# Fitting an antibody to the charged face of a bacterial SH3 domain

How do you grip a surface where charges and greasy patches lie side by side? That is the problem posed by this site on a bacterial SH3 domain from Anaerostipes hadrus. Lysines, arginines and acidic side chains are interspersed with valine, isoleucine, methionine and tyrosine, so a binder has to cover the nonpolar parts without stranding a charge away from water.

Target sequence: MKATVCNCEKLCVRANPSKDSNVLTIIDVDTVLECELGESTDWCSITKINGIPAIGYCMSRYLKTDESNNRKEVKHG

The binder is an antibody Fv, with residues numbered sequentially along each chain.

Starting design: VH: EVQLQQSGPELVQPGASVKISCKTSGYTFTKFTMHWVKQSHGKSLEWIGGILVGIDEPSYKQSFKDKATLTVDKSSSTAYMELNSLTSEDSAVYYCATGWHDYWGQGTLVTVSA VL: DILLTQSPAILSVSPGERVSFSCRASQSVSILLHWFQQRINGSPRLLIEYINKLQSGIPSRFSGSGSGTDFTLTINSVESEDIADYYCQQHDEDSSTFGSGTKLEIK

Backbone model:
């Protein structure tokens, strides 16, 4: 799915879905990504950055998506 | 030009609350995180917390979770920090700073005196 | 929590001398380490981001180096305008930690 970096000036692209993992690169606000949600809703797996194939993970809270509705946040009681 | 203009100095009594404002201009307020930093006289900088302005989601250093409340008013591009139950240990200069601290406000002196 | 320890607390040097500021982290950090200058009565000013990336408008006499847990800010030839406190800072996406600070004095 497509996503856009928001809520921060710059965003880390990390090697693993963890704040303890190495930062591979830093991307700016408004950067367009393609990404896939994992089991955790906290991290997205990156497949493209500005249309160019890429690998890494970004925190979902800094991404605005066309498909980001409450589907992942709706927890059965 | 990016500017962060903080409210003026506060002289308050112990037990009171104070609300500091940080009015922003020169950038899109809702796209950036706003951070708040405490500096006691002659001491180092201490991060208090940050707020994701676009989704109105604050996070705090554990030691400040019961002391500070971060809010925003998107319509006026203004961030706020409220400090409650003030003691002399809360006397400090408080800064707002955007992004990863690229731009800083001028600081707000809070003095708590009996 | 990550602790950043800066040493020494005070550096006293003569104009034109080379000076180095040490910042030691309690655990390994990636590239998210930055240096700030704070002159008396001023707000902090970003000097160096991501260990060694000099900010626009900062004189080339400033440089940064290090990796893992040990980081250094260097002023190659100190000038009187460099009198200030210097802080290292590390962060993740949500939180931040500042070092204890080093005061630079000019003899």
């Amino acid at each position: 799915m497509k996503a856009t970096v928001c809520n921060c000036e710059k965003l880390c692209v990390r090697a693993n879905p963890s704040k303890d993992s190495n930062v591979l690169t830093i991307i700016d606000v408004d950067t367009v990504l393609e990404c896939e949600l994992g089991e955790s809703t906290d991290w997205c797996s990156i497949t493209k950055i500005n249309g160019i194939p890429a690998i890494g993970y970004c925190m979902s809270r800094y991404l605005k998506t066309d498909e980001s509705n409450n589907r992942k946040e709706v927890k059965h009681g | 030009e990016v500017q962060l203009q903080q409210s003026g100095p506060e002289l308050v009594q112990p037990g009171a609350s104070v609300k500091i404002s940080c009015k922003t201009s020169g950038y899109t307020f809702t796209k950036f995180t706003m951070h708040w930093v405490k500096q006691s006289h002659g001491k180092s900088l201490e991060w208090i917390g940050g707020i994701l302005v676009g989704i109105d989601e604050p996070s705090y250093k554990q030691s400040f979770k019961d002391k500070a409340t971060l809010t925003v008013d998107k319509s006026s591009s203004t961030a706020y920090m409220e400090l409650n139950s003030l003691t002399s240990e809360d006397s400090a200069v408080y800064y707002c700073a955007t992004g990863w601290h690229d731009y800083w406000g001028q600081g707000t002196l809070v003095t708590v005196s009996a | 929590d990550i602790l950043l320890t800066q040493s020494p607390a005070i550096l006293s040097v003569s104009p034109g001398e080379r000076v180095s500021f040490s910042c030691r982290a309690s655990q390994s950090v990636s590239i998210l380490l930055h240096w700030f200058q704070q002159r008396i009565n001023g707000s902090p000013r970003l000097l160096i981001e991501y260990i060694n990336k000099l900010q626009s408008g900062i004189p080339s006499r400033f440089s940064g180096s290090g990796s893992g847990t040990d980081f250094t800010l260097t002023i190659n030839s100190v000038e009187s305008e460099d009198i200030a406190d210097y802080y290292c800072q590390q962060h993740d996406e949500d939180s931040s930690t500042f070092g204890s600070g080093t005061k630079l004095e000019i003899k």

Every structure here, and every gain, loss or tie, is a computed estimate and not a measurement.

At the start, the heavy chain lies against the target's Asn7 to Lys10 stretch, where heavy-chain Lys31 makes backbone hydrogen bonds, and also reaches target Arg61 and Tyr62. The light chain covers target Cys12, Val23 and Ile26, and its acidic CDR-L3 loop pairs with target Arg14, Lys19 and Arg61. Each variant is built on the running best and compared with it.

## The light-chain contact surface

What happens when light-chain L32E, in CDR-L1, is combined with light-chain D94G, in CDR-L3?

Result: The variant is a poorer predicted binder, and the starting design stays. Light-chain Leu32 packs against target Cys12 and Val23, while light-chain Asp94 forms salt bridges with target Lys19 and Arg61 and a hydrogen bond with Tyr62. The variant cannot be placed reliably on the target. Putting a charge on a nonpolar patch could hurt, as could deleting the salt bridges, and the two effects cannot be separated.

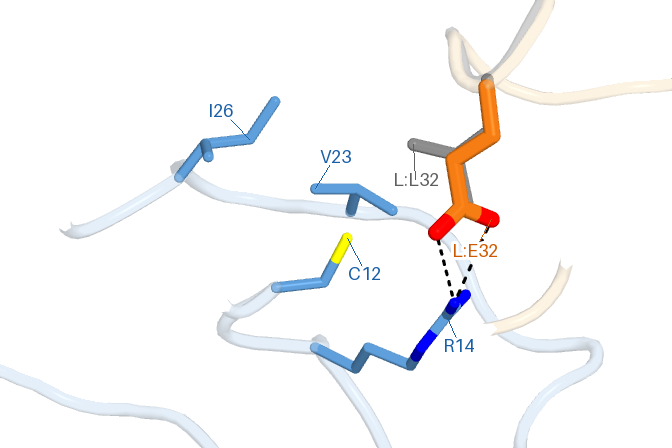
Light-chain L32E beside target Cys12, Arg14, Val23 and Ile26, with the old side chain in gray, the new one in orange and the target's residues in blue. Throughout, dashed lines are the polar contacts of just the one model drawn; some don't hold up in repeat predictions, and the text doesn't count them.

How does light-chain E93W, in CDR-L3, fare?

Result: It is a far poorer predicted binder and is dropped. Light-chain Glu93 lies against target Cys12, Met59 and Tyr62, forms a salt bridge with Arg14, and hydrogen-bonds to Tyr62 through its backbone. With tryptophan, no trustworthy binding position emerges. The large neutral ring cannot pair with the arginine and may not fit the space.

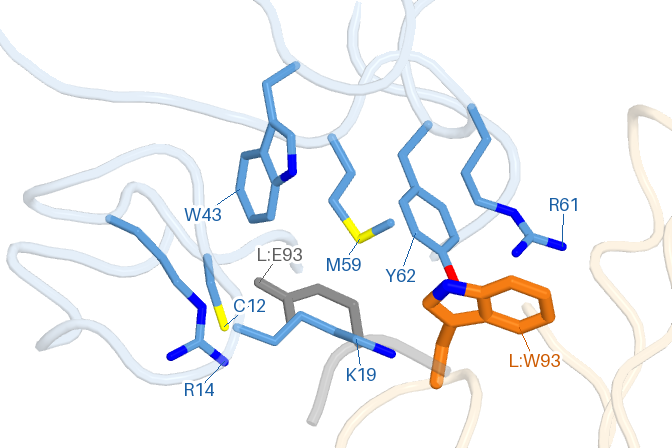
Light-chain E93W, laid onto the earlier design's pose, among target Cys12, Arg14, Met59 and Tyr62.

## The heavy-chain loops and their light-chain neighbours

What comes of heavy-chain E57Y, in CDR-H2, together with heavy-chain G99S, in CDR-H3?

Result: The pair makes a better predicted binder and becomes the running best. Heavy-chain Tyr57 trades glutamate's salt bridge with target Arg61 for packing against it, a common arrangement between aromatic rings and arginine. Heavy-chain Ser99 rests on target Glu9, which glycine only grazes. Elsewhere, light-chain Ile31 gains contact with target Ile26, while light-chain Glu49 loses its salt bridge to target Lys10. Neither edit can take the credit alone.

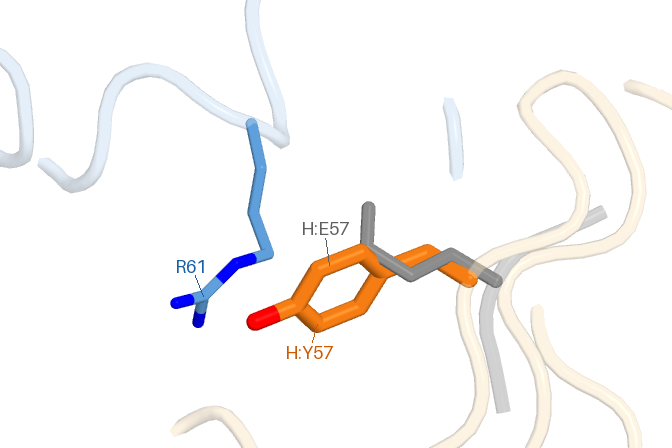
Heavy-chain E57Y next to target Arg61.

What about heavy-chain L52M, in CDR-H2, with light-chain D92T, in CDR-L3?

Result: This is a poorer predicted binder, so neither edit is kept. Heavy-chain Met52 touches the same target residues as leucine: Asn7, Arg61 and Tyr62. Light-chain Thr92 still lies against target Lys19 but cannot make aspartate's salt bridge. The lost charge pair is a plausible cause, though the more flexible methionine may also contribute.

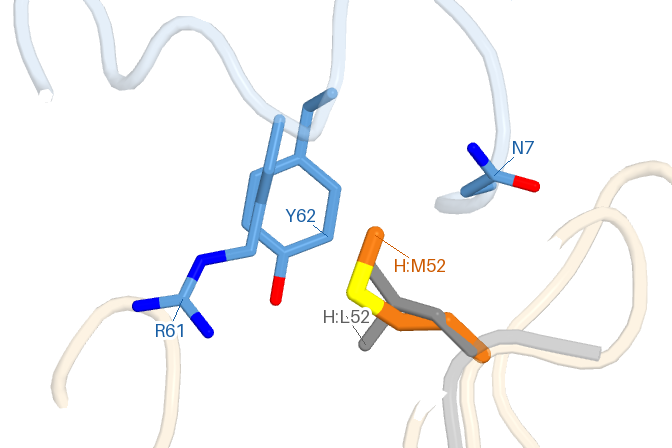
Heavy-chain L52M with target Asn7, Arg61 and Tyr62.

Does heavy-chain S99K, in CDR-H3, change the picture?

Result: It gives a better predicted binder, and Lys99 joins the running best. The contacts do not explain why, since serine packs against target Glu9 and lysine hardly reaches it. A positive charge near that glutamate could help at a distance, but no salt bridge appears.

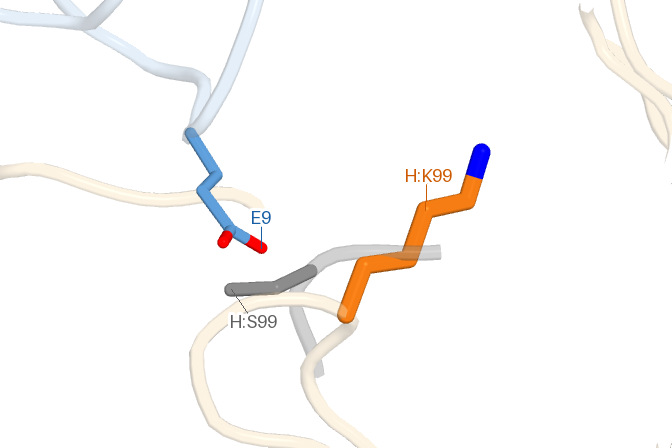
Heavy-chain S99K near target Glu9.

What follows from the reversal heavy-chain Y57E, paired with light-chain Y50F in CDR-L2?

Result: The variant is a poorer predicted binder and is set aside. Heavy-chain Glu57 recovers its salt bridge with target Arg61, and light-chain Phe50 covers target Lys10 and Ile26 as tyrosine does. Other charge pairs rearrange: light-chain Glu49 regains target Lys10, and target Arg14 passes from light-chain Glu93 to Asp92. The outcome fits a preference for tyrosine at heavy-chain position 57, although the hydroxyl removed from light-chain position 50 could matter too.

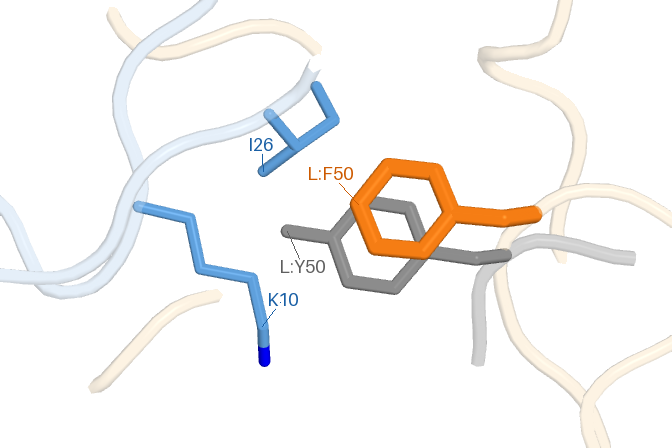
Light-chain Y50F against target Lys10 and Ile26.

## CDR-L1, CDR-H1 and CDR-L3

What does light-chain S30F do in CDR-L1?

Result: A much poorer predicted binder emerges, and serine stays. Light-chain Ser30 only brushes target Val23 in the running best, whereas phenylalanine packs against it. Meanwhile, light-chain Leu32 loses target Cys12, and light-chain Asp92 stops packing on target Lys19. The ring seems to win its contact by unsettling its neighbours.

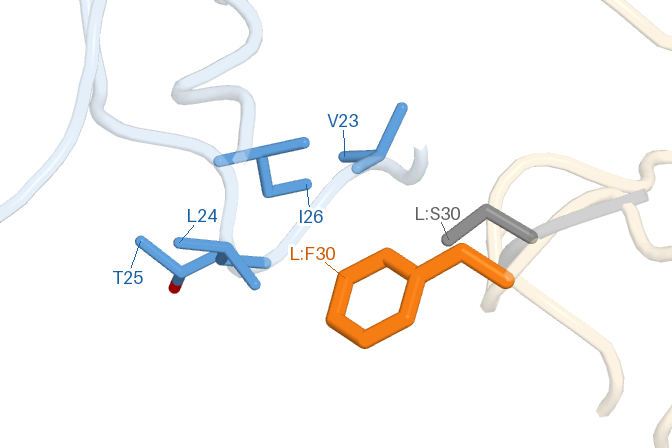
Light-chain S30F, with the old binder laid onto the new pose, near target Val23, Leu24, Thr25 and Ile26.

And heavy-chain T33D, in CDR-H1?

Result: This variant is a better predicted binder and takes over as the running best. Heavy-chain Thr33 hydrogen-bonds to the backbone of target Asn7, while aspartate makes only glancing contact with Asn7 and Cys8. Nearby, heavy-chain Tyr57 gains a hydrogen bond to target Arg61. The benefit may therefore be indirect, as aspartate's own contacts do not account for it.

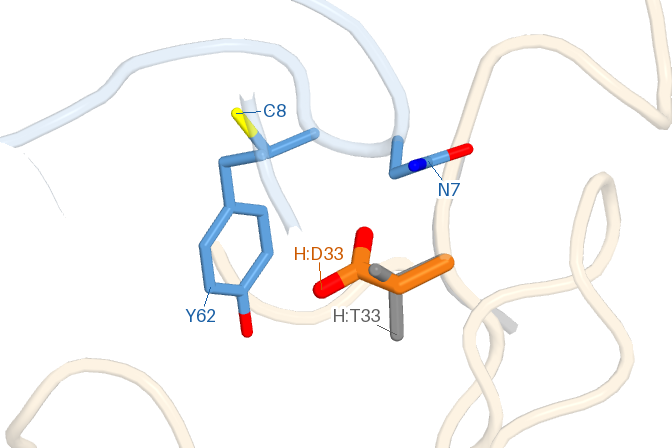
Heavy-chain T33D beside target Asn7, Cys8 and Tyr62.

Where does light-chain L32Y, in CDR-L1, lead?

Result: It leads to a far poorer predicted binder, and leucine is retained. Light-chain Leu32 sits on target Cys12 and Val23. Tyrosine keeps Cys12 but exchanges Val23 for Ile26, and light-chain Ile31 loses Val23 as well. A compact aliphatic side chain appears to seat this loop on the valine better than a long aromatic one.

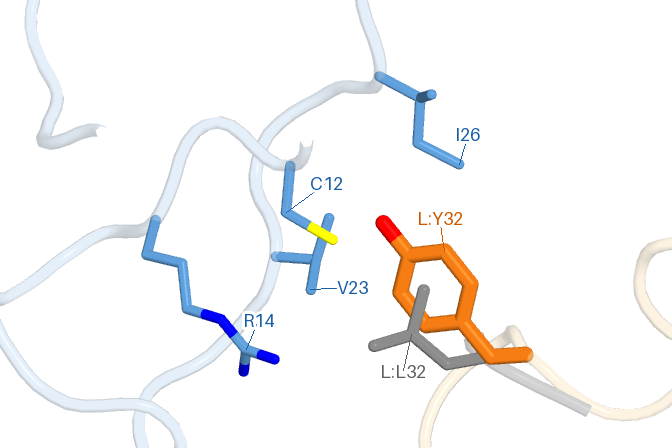
Light-chain L32Y with target Cys12, Arg14, Val23 and Ile26.

How do light-chain I31V, in CDR-L1, and light-chain E93R, in CDR-L3, work together?

Result: They yield a much poorer predicted binder, and both are discarded. The variant has no dependable placement on the target. Valine shortens a side chain that covers target Val23 and Ile26, and arginine puts a positive charge where glutamate pairs with target Arg14. Repulsion is the likelier culprit, especially given the earlier loss with light-chain E93W, but the valine is not tested alone.

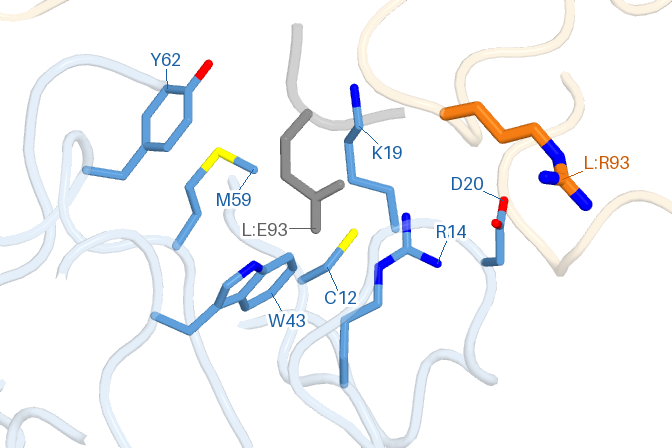
Light-chain E93R, laid onto the earlier design's pose, among target Cys12, Arg14, Lys19, Met59 and Tyr62.

## The CDR-H2 loop

What is the effect of heavy-chain L52F?

Result: The variant is a far poorer predicted binder and is not kept. Heavy-chain Leu52 spans target Asn7, Arg61 and Tyr62. Phenylalanine holds the latter two but loses Asn7, and the hydrogen bond from heavy-chain Tyr57 to target Arg61 disappears. A flat, rigid ring apparently cannot stand in for the branched leucine.

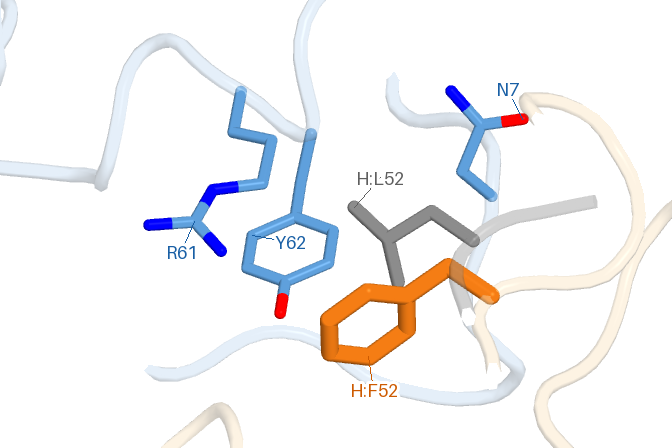
Heavy-chain L52F near target Asn7, Arg61 and Tyr62.

What about heavy-chain L52H at the same position?

Result: Histidine also makes a much poorer predicted binder, so leucine remains. Of leucine's target partners, it keeps only Tyr62. CDR-H1 shifts too: heavy-chain Lys31 swaps its backbone hydrogen bond with target Asn7 for one with Glu9, and heavy-chain Phe32 loses target Cys8 and Val29. This suggests that position 52 helps hold the neighbouring loop in register.

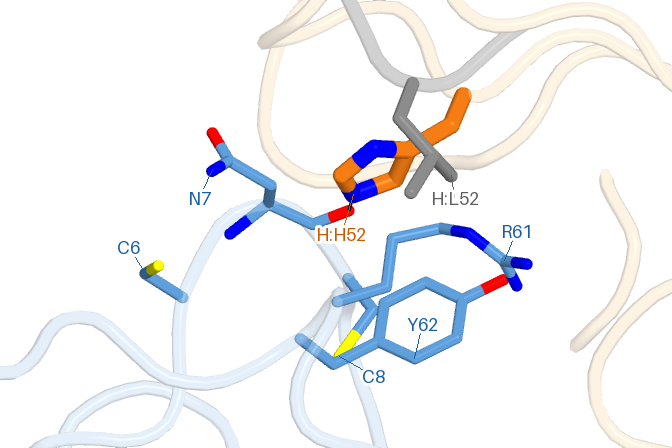
Heavy-chain L52H with target Asn7, Cys8, Arg61 and Tyr62.

How does heavy-chain I55Y turn out?

Result: It is a far poorer predicted binder and is left behind. Heavy-chain Ile55 rests on target Lys72. Tyrosine instead lies against target Asn7 and Arg61 and hydrogen-bonds to the backbone of Leu63, while light-chain Glu93 loses its packing on target Tyr62. The new contacts look attractive, but the ring may intrude on an area that other binder residues already fit.

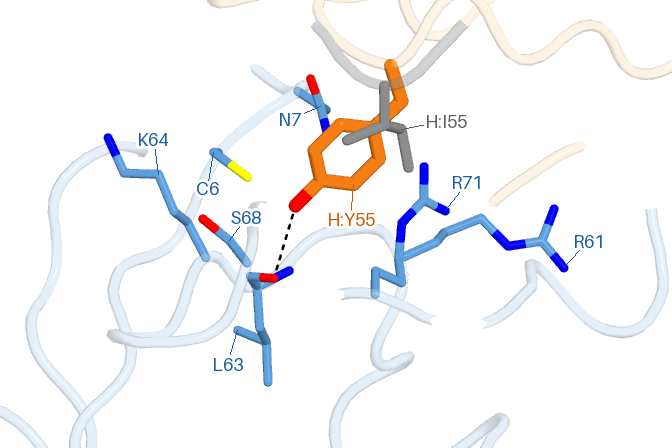
Heavy-chain I55Y among target Asn7, Arg61 and Leu63.

What happens with heavy-chain L52G?

Result: This too is a much poorer predicted binder, and the running best stands. Glycine gives up target Arg61 and Tyr62 and scarcely meets Asn7. Heavy-chain Ile55 picks up target Asn7, but heavy-chain Tyr57 loses its hydrogen bond to target Arg61. With both rings and glycine faring badly, position 52 seems to need leucine's shape as well as its volume.

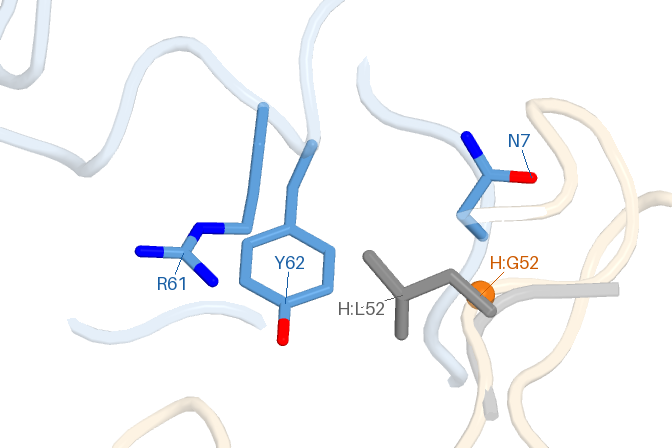
Heavy-chain L52G beside target Asn7, Arg61 and Tyr62.

Does heavy-chain D56E make a difference?

Result: The variant is about as good a predicted binder as the running best, which keeps its aspartate. Neither side chain makes lasting contact with the target, so a longer acid presumably has little to alter.

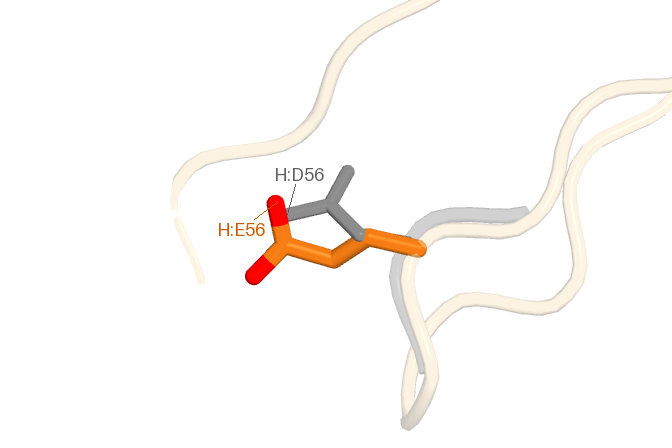
Heavy-chain D56E, with no target residue close enough to be drawn.

## CDR-H1 alongside CDR-H2

What do heavy-chain D33N and heavy-chain I55L do as a pair?

Result: They produce a poorer predicted binder and are not carried forward. Heavy-chain Asn33 skims target Asn7 and Cys8 as aspartate does, but without the charge. Heavy-chain Leu55 leaves target Lys72 for Asn7 and Arg61, echoing tyrosine at that position. Either change could be responsible.

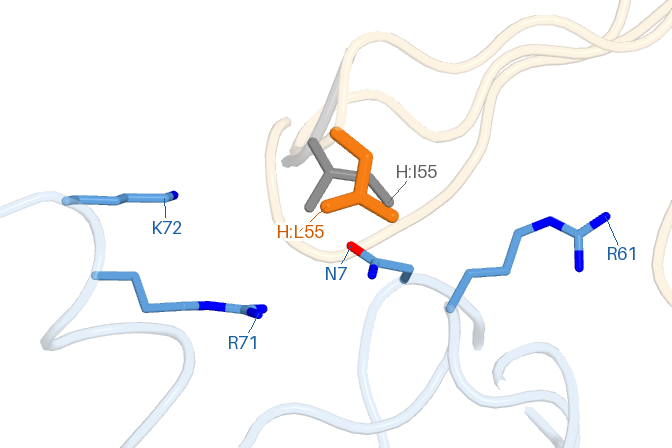
Heavy-chain I55L with target Asn7, Arg61, Arg71 and Lys72.

And heavy-chain D33E with heavy-chain I55F?

Result: The combination is a far poorer predicted binder and is dropped. Heavy-chain Glu33 reaches farther than aspartate and packs on target Cys8, while heavy-chain Phe55 abandons target Lys72 for Cys6 and Asn7. Heavy-chain Lys31 loses target Val29, and heavy-chain Tyr57 loses its hydrogen bond to target Arg61. Two larger side chains may crowd this loop of the target, though their shares of the loss are unknown.

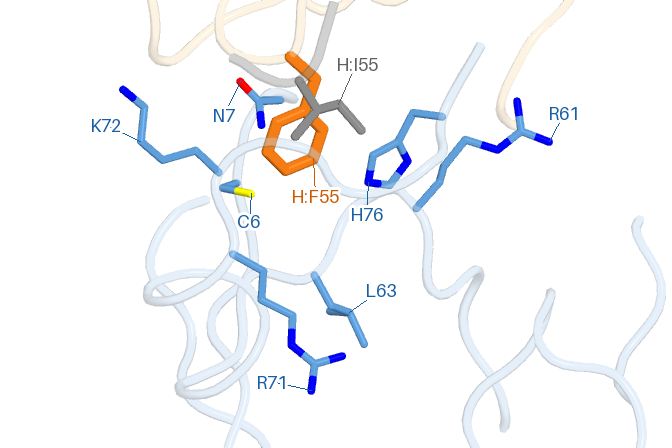
Heavy-chain I55F near target Cys6, Asn7, Arg61 and Lys72.

What does heavy-chain T28D, in CDR-H1, bring?

Result: It is neither a noticeably better nor a poorer predicted binder, and threonine stays. Neither residue touches the target consistently, so the added charge probably just faces water.

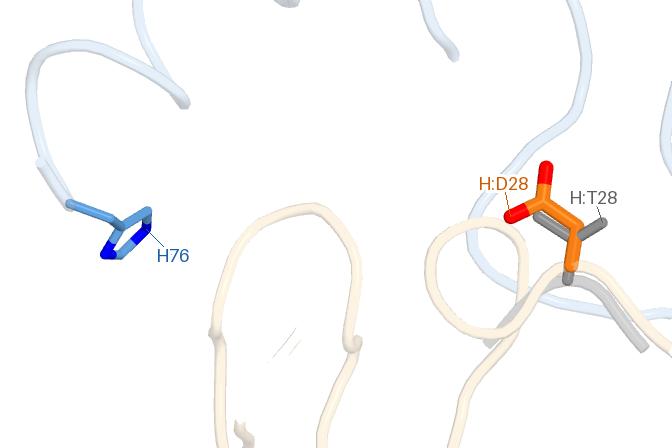
Heavy-chain T28D in the vicinity of target His76.

## The whole interface

The overall best design carries heavy-chain T33D, E57Y and G99K, the last reached by way of serine, with the light chain unchanged. It is a far better predicted binder than the starting design, and its interface is modelled with confidence.

Final design: VH: EVQLQQSGPELVQPGASVKISCKTSGYTFTKFDMHWVKQSHGKSLEWIGGILVGIDYPSYKQSFKDKATLTVDKSSSTAYMELNSLTSEDSAVYYCATKWHDYWGQGTLVTVSA VL: DILLTQSPAILSVSPGERVSFSCRASQSVSILLHWFQQRINGSPRLLIEYINKLQSGIPSRFSGSGSGTDFTLTINSVESEDIADYYCQQHDEDSSTFGSGTKLEIK

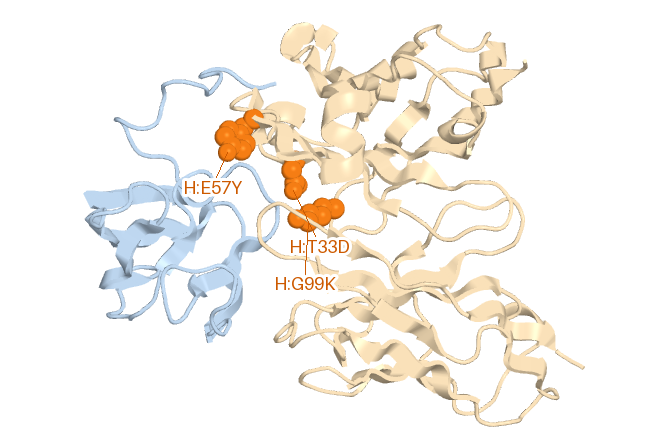
The whole final complex, with the target in pale blue, the binder in pale orange and the side chains that differ from the start as orange spheres.

On the heavy chain, the predictions favor Leu52 fitted against target Asn7, Arg61 and Tyr62, and Ile55 resting on target Lys72. Both variants that test heavy-chain position 57 point to tyrosine against target Arg61, though each includes a second edit. Heavy-chain Asp33 and Lys99 are favored despite little direct contact. Heavy-chain Lys31 and Phe32 hold the target's Asn7 to Glu9 stretch and Val29, but are never varied.

On the light chain, the predictions favor a small residue at position 30 and aliphatic side chains at 31 and 32, over the target's Cys12, Val23 and Ile26 patch. They also favor keeping light-chain Asp92, Glu93 and Asp94 acidic, facing target Arg14, Lys19 and Arg61, with the clearest evidence at position 93.

The changes to avoid, according to these predictions, are removing or reversing those charges, emptying heavy-chain position 52, and placing aromatic rings at heavy-chain positions 52 and 55 or light-chain positions 30, 32 and 93. On this surface, a new contact often comes at the cost of its neighbours' fit.